The target was an ABM domain-containing protein from Listeria: MLHIEAKVQVKPDLVEAFLAEVNLVIQGSLLEAGNHGYELVRSVKNSNTFYILEKWADEEAIQFHNGTDHYKHFKKNVPAFLAAPIEVALLAPVKR

The starting binder was a 112-residue nanobody (VHH): EVQLVESGGGLVQAGGSLRLSCVASGIWFELPFMAWYRQPPGNERDWVATIGVLKTSYADSVKGRFTVSRDNAKNTLYLQMNSLEPEDTATYYCWDKDDKIWGQGTLVTVSS

Computed backbone of the complex, before any changes:
């Protein structure tokens, strides 16, 4: 199981447009066989900062996701909304 | 909107080393799947190495001599080439598997 955390800082005037676009990528991503979760959360301290939290079966699931139309559409359109570059972390579950 | 620019090619003696760079312009949004290919003079483009989010893989002809790596902060893919042989002479291309984009290539010439 692989986790991705993407921190997205959005221009204040473009938050509603961003939310509309991210909803499309969420809908498509949740239908992928290799997806185990895909959600948007919002920073409590900064209402224009969001995190996309993703769970994938393995590296091959991420490779499939990167080639989908819903992801390519999001990738093409999201730069216009950004206040800063997206910060991405690849993570794994911690065992007890 | 992603463009790939290779650099670092040149003339090197057999047994020498060279490091190629491939700089991606645009936003590297998620961890991309990238590859190096090479085209020897008068031949087809051959696969050299692939880098995903966790795994790397190599053609048998370069295993142990070439290393692929990347620096996401610089949007840069690297190919470290050691123990070069004349058979490594080729134009080397960077390939973005996600967006299906080729770079323009950088020429490596290995003299005996």
């Amino acid at each position: 199981m692989l986790h991705i955390e993407a921190k997205v800082q959005v221009k204040p005037d473009l938050v509603e447009a961003f939310l509309a676009e991210v909803n499309l990528v969420i809908q498509g991503s949740l239908l992928e066989a290799g997806n185990h979760g895909y959600e948007l959360v919002r920073s409590v301290k900064n209402s224009n900062t969001f995190y996309i939290l993703e769970k994938w079966a393995d590296e091959e699931a991420i490779q499939f996701h990167n080639g989908t139309d819903h992801y390519k559409h999001f990738k093409k359109n999201v730069p216009a909304f950004l206040a800063a570059p997206i910060e991405v972390a690849l993570l794994a579950p911690v065992k007890r | 909107e992603v463009q790939l620019v290779e650099s670092g090619g040149g003339l090197v003696q057999a047994g020498g080393s060279l490091r190629l760079s491939c700089v991606a312009s645009g936003i590297w949004f998620e961890l991309p799947f990238m590859a190096w290919y090479r085209q020897p003079p008068g031949n087809e483009r051959d696969w050299v190495a692939t880098i995903g989010v966790l795994k790397t893989s190599y053609a048998d002809s370069v295993k142990g001599r070439f290393t692929v790596s990347r620096d996401n902060a610089k949007n840069t893919l690297y190919l470290q080439m050691n123990s070069l042989e004349p058979e490594d002479t080729a134009t080397y291309y960077c390939w973005d598997k996600d967006d299906k984009i080729w770079g323009q290539g950088t020429l490596v010439t290995v003299s005996s």

The site combined a helical surface of the target, running from E59 to P79, with strand residues L2, I4, V88 and L90 and loop residue I86. The nanobody approached it with all three CDR loops. Residues are numbered sequentially along each chain, without antibody-specific numbering.

All structures and effects were computed rather than measured, by modelling each complex and comparing the predicted interfaces. Each variant was built on the best design so far, called the template, and judged against it.

## Variant 1: W28F

W28F replaced a CDR1 tryptophan that had no stable contact with the target. The variant was predicted to perform on par with the template. F28 also found no steady partner, so ring size probably mattered little in this pose. The starting design remained the template.

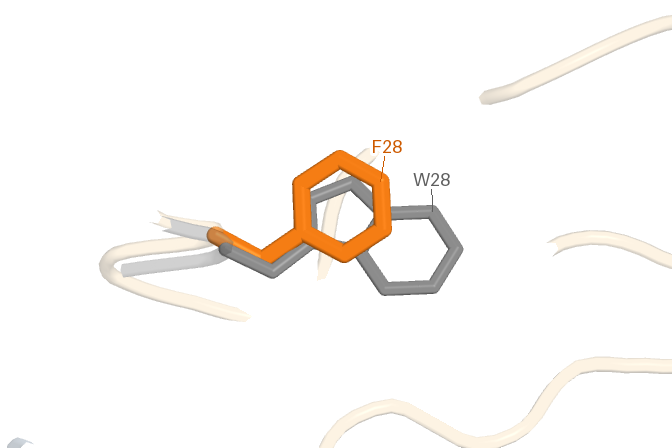
W28F, with the old side chain gray and the new one orange; target residues, blue in these close-ups, lie too far away to be drawn here. Only one of the repeated predictions is pictured each time, with dashes for its possible hydrogen bonds; the text follows the consensus of the predictions, so the two can differ.

## Variant 2: D99S

D99S removed a CDR3 carboxylate that formed a salt bridge with target K75. The prediction was a regression from the template. No reliable pose emerged, so new contacts could not be assigned, but losing the charge pair was a plausible cause. D99 was retained.

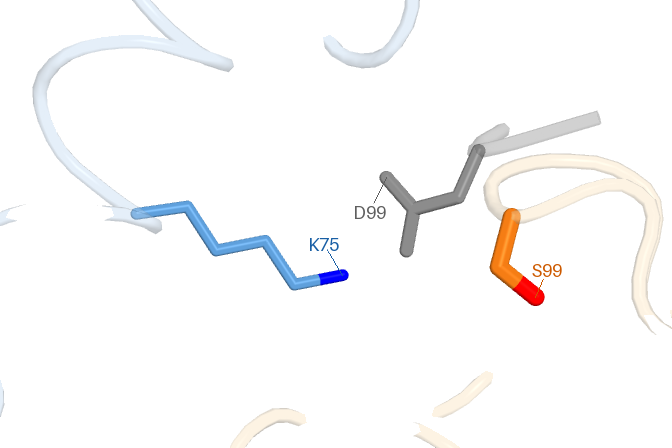
D99S beside target K75.

## Variant 3: D98R

Neighboring D98 packed and hydrogen-bonded with target N66, and had a backbone hydrogen bond to K72. D98R was predicted to be strongly unfavorable for binding. The complex could not be modelled with confidence. A long, positive side chain was probably ill suited to a surface carrying K72 and K75, and the edit was discarded.

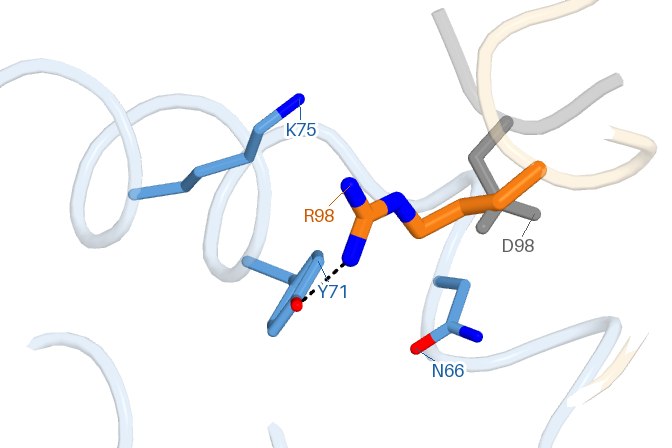
D98R with target N66, Y71 and K75.

## Variant 4: K55N

K55N altered a CDR2 lysine that packed against target E59, made a backbone hydrogen bond to it, and formed a salt bridge with E60. In the model, the variant performed about as well as the template. N55 lost the salt bridge but kept the backbone bond and added a hydrogen bond to E59, which may have compensated. Binder F29 also lost contact with target Y71, F74 and V78. The template stood.

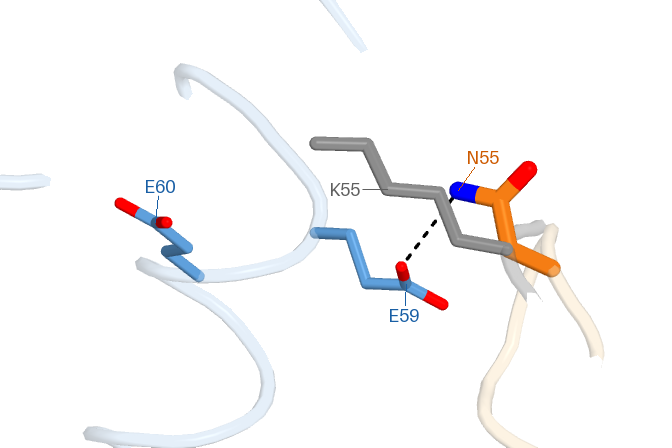
K55N with target E59 and E60.

## Variant 5: D99T

D99T put threonine in place of the aspartate paired with target K75. The computed result was a step back from the template. As with serine, the pose was uncertain. Both results suggested that a hydroxyl could not substitute for the negative charge, and D99 stayed.

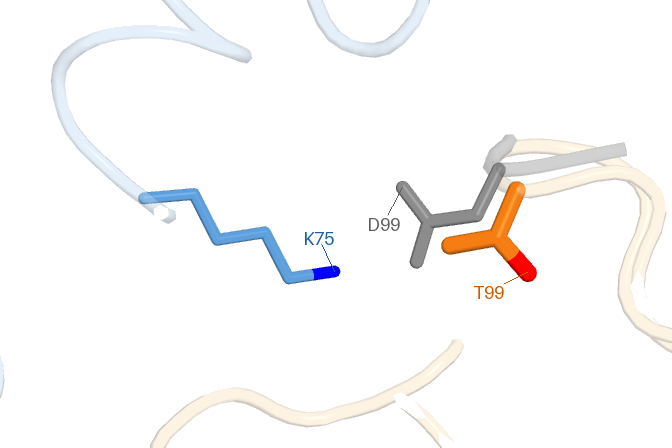
D99T beside target K75.

## Variant 6: P32L

P32L changed a CDR1 proline that only grazed target N66. The edit was favorable for predicted binding. L32 itself merely brushed K75, but the pose shifted. Binder W28 now packed against target F74 and I86, and binder L31 reached I4. Meanwhile, binder I27 left P79, and F29 left Y71 and F74.

The benefit therefore appeared to be indirect. Proline restricts the backbone, and its removal may have let the loop present its hydrophobic side chains differently. This variant became the template.

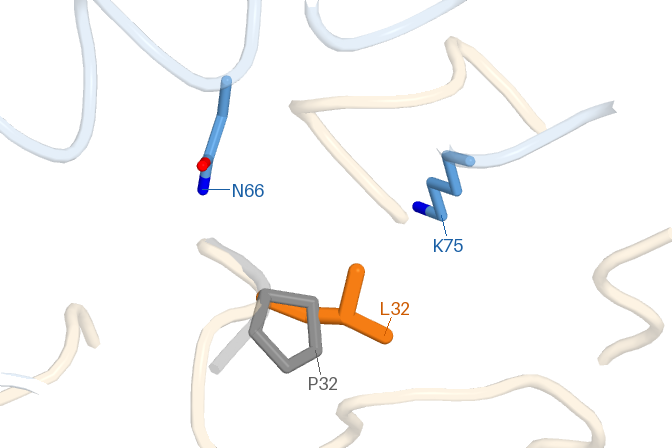
P32L with target N66 and K75.

## Variant 7: F33E

F33E replaced a CDR1 ring that lay against target E59, I62 and Q63. The variant was predicted to perform far worse than the template. E33 touched only Q63, and binder D98 lost its hold on N66, although I27 regained P79. The edit probably both uncovered hydrophobic I62 and brought a repelling charge near E59. F33 was kept.

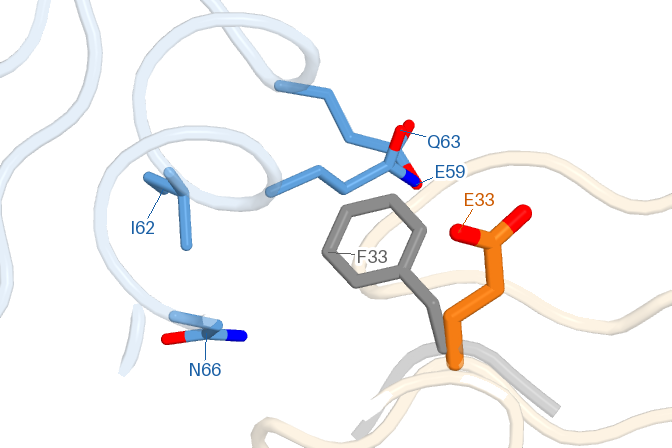
F33E with target E59, I62, Q63 and N66.

## Variant 8: V53K

In CDR2, V53 packed against target E59 and L90 and made a backbone hydrogen bond to E59. Modelling showed V53K to be a large regression. K53 kept the backbone bond and the L90 contact, but formed no salt bridge and ceded its E59 packing to binder L54. Binder L31 also lost target I4 and V88. The position seemed to suit a compact, nonpolar residue despite the nearby acid, and V53 remained.

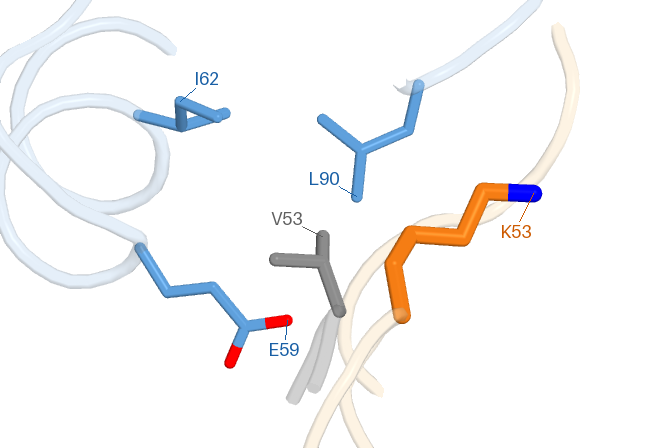
V53K with target E59, I62 and L90.

## Variant 9: W28F

W28F was tried again, now on the P32L template, where W28 rested against target F74, I86 and V88. The edit was predicted to favor binding. F28 kept those partners and added Y71 and K75, while binder I27 regained P79. The smaller ring apparently fitted this largely hydrophobic patch better. An edit that had been neutral thus became useful once the residue faced the target, and the variant became the template.

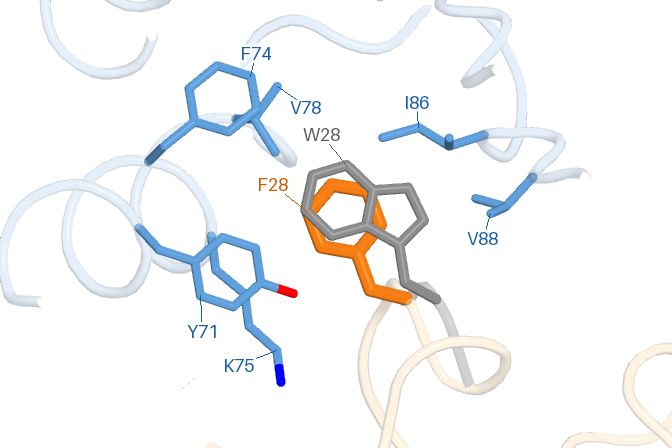
W28F with target Y71, F74, K75, V78, I86 and V88.

## Variant 10: F33Y

F33Y added a hydroxyl to the ring that contacted target E59, I62 and Q63. The variant performed much worse than the template in the prediction. Y33 retained only Q63, although binder L54 picked up L90. Glutamate had lost the same partners, suggesting that this spot tolerated neither a charge nor a polar extension of the ring. The edit was dropped.

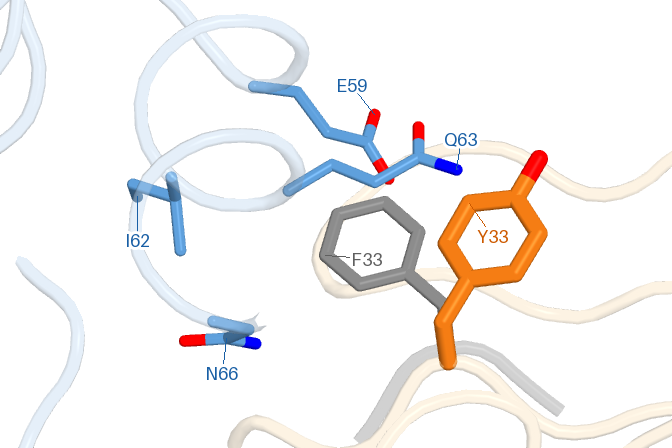
F33Y with target E59, I62, Q63 and N66.

## Variant 11: F28T

F28T removed the ring that packed against target Y71, F74, K75, I86 and V88. The computed outcome was a severe regression. The pose shifted, leaving T28 touching only P79, and binder I27 and E30 lost their packing. Binder F29 moved onto F74, V78 and I86 without making up the loss. Threonine was probably too small and polar to cover the patch, so F28 stayed.

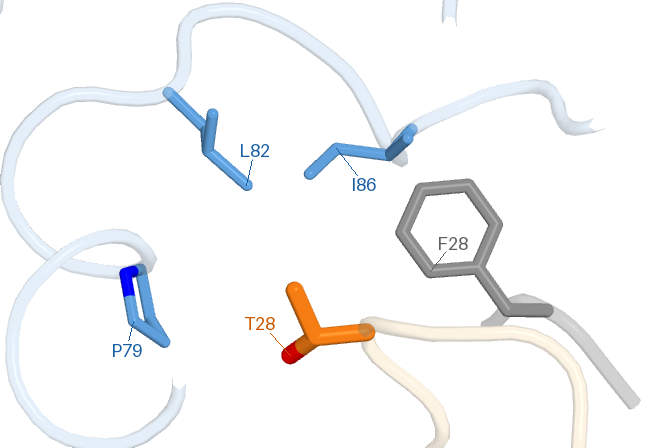
F28T with target P79, L82 and I86, the old binder laid onto the new pose.

## Variant 12: K55Y

K55Y replaced the lysine that engaged target E59 through packing and a backbone hydrogen bond, and E60 through a salt bridge. The edit was unfavorable for predicted binding. Y55 kept only the packing on E59. Since asparagine had given up the salt bridge without penalty on the earlier template, the missing hydrogen bonding to E59 was the likelier cause. K55 was retained.

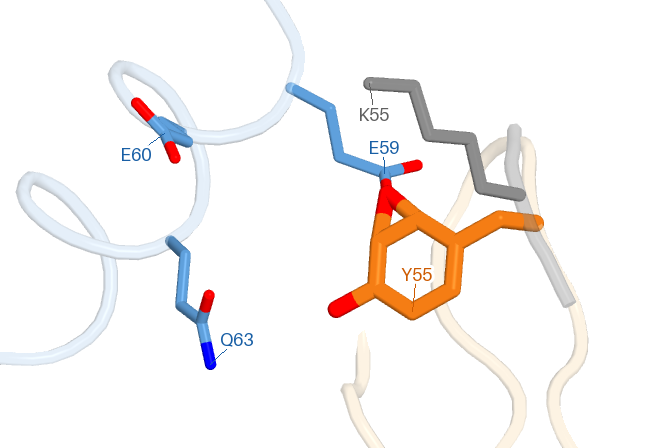
K55Y with target E59, E60 and Q63.

## Variant 13: L31Q

L31Q altered a CDR1 leucine that packed against target I4 and V88 and made a backbone hydrogen bond to N66. The variant was expected to perform far worse than the template. Q31 had no lasting contact, and the pose shifted. Binder F28 lost Y71 and F74, and I27 lost K75, while L32 gained L90. A polar amide probably could not replace leucine as an anchor on the hydrophobic strands. The template was unchanged.

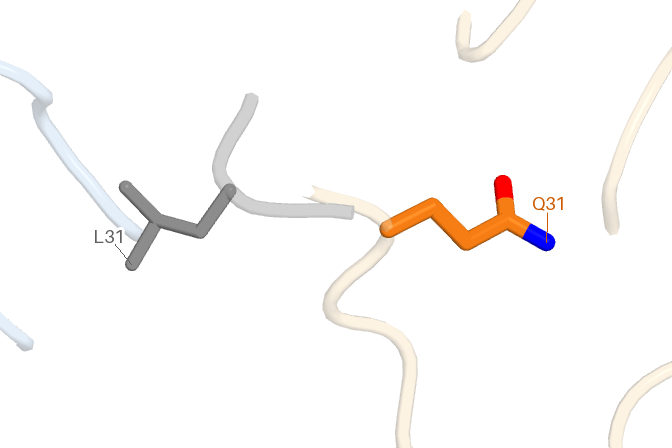
L31Q, the old binder laid onto the new pose, with no target residue near enough to be drawn.

## Variant 14: D98E

D98E lengthened the acidic side chain that packed and hydrogen-bonded with target N66. The prediction showed essentially no change from the template. E98 hydrogen-bonded to Q63 instead, packed against Q63, N66 and G67, and made a backbone hydrogen bond to K72. Either acid seemed acceptable, and the wider contact brought no clear gain. D98 stayed.

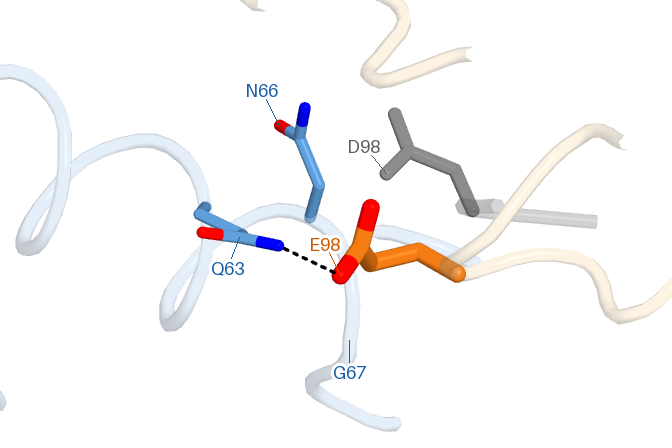
D98E with target Q63, N66 and G67.

## Variant 15: D98N

D98N preserved the shape of the aspartate bonded to target N66 but removed its charge. The edit was predicted to be unfavorable for binding. N98 still packed against N66 but lost the hydrogen bond. Together with the glutamate and arginine results, this pointed to a preference for a carboxylate, perhaps as a strong hydrogen-bond acceptor near the target's lysines. The edit was not kept.

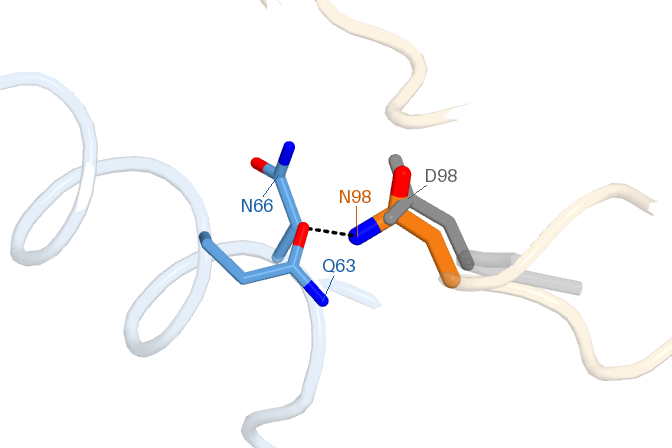
D98N with target Q63 and N66.

## Variant 16: E30V

E30V replaced a CDR1 glutamate that packed against target V88. In the model, the variant fell far short of the template. V30 still touched V88, but the pose shifted. Binder F29 took over Y71 and F74 from F28, and K75 from I27. The local contact did not explain the loss, though a β-branched, nonpolar residue may have favored a different loop shape. E30 was retained.

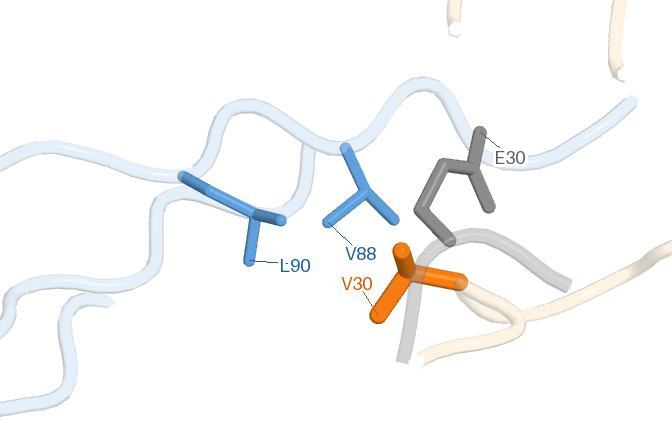
E30V with target V88 and L90.

## Variant 17: K55R

K55R exchanged one positive side chain for another at the position that bonded to target E59 and formed a salt bridge with E60. The predicted result was about level with the template. R55 kept the backbone hydrogen bond and formed salt bridges with both glutamates. The added pairing brought no clear benefit, consistent with charge being secondary here, and the template stood.

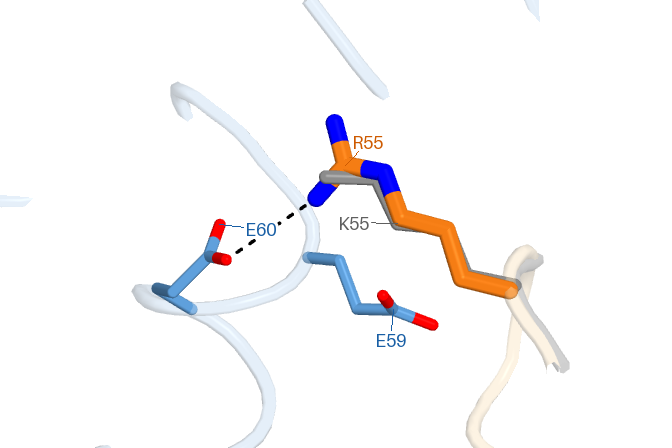
K55R with target E59 and E60.

## The final design

The best design was variant 9, carrying P32L and W28F: EVQLVESGGGLVQAGGSLRLSCVASGIFFELLFMAWYRQPPGNERDWVATIGVLKTSYADSVKGRFTVSRDNAKNTLYLQMNSLEPEDTATYYCWDKDDKIWGQGTLVTVSS

It ranked far above the starting design in predicted binding, and its interface was modelled with confidence.

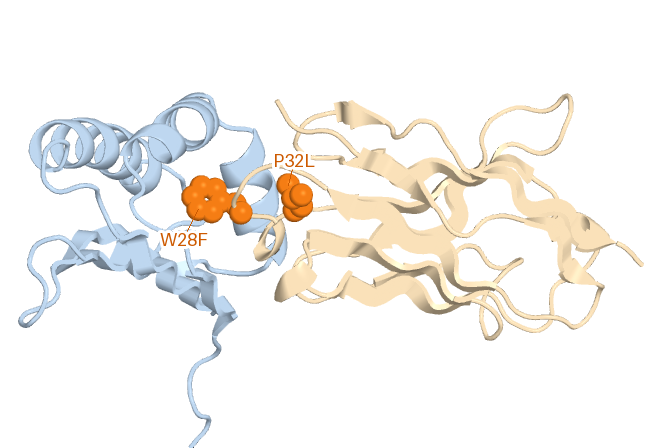
The final complex, with the target pale blue, the binder pale orange and the side chains that differ from the start as orange spheres.

## What the predictions favored

The predictions favored a hydrophobic center supplied by CDR1. Binder position 28 did best with phenylalanine against target Y71, F74, K75, I86 and V88, flanked by I27 on K75 and P79. Position 31 favored leucine on I4 and V88, and position 33 an unsubstituted phenyl ring on E59, I62 and Q63. Leucine in place of proline at 32, and glutamate retained at 30, appeared to support this arrangement.

In CDR2, compact V53 suited target I62 and L90, while positions 53 to 55 made backbone hydrogen bonds to E59. At 55, lysine, arginine and, on the starting design, asparagine all preserved that bond. In CDR3, the models favored acids: aspartate or glutamate at 98 near N66, and aspartate at 99 opposite K75.

The changes to avoid were polar or charged replacements at 28, 31, 33 and 53, valine at 30, tyrosine at 55, and loss of the negative charge at 98 or 99.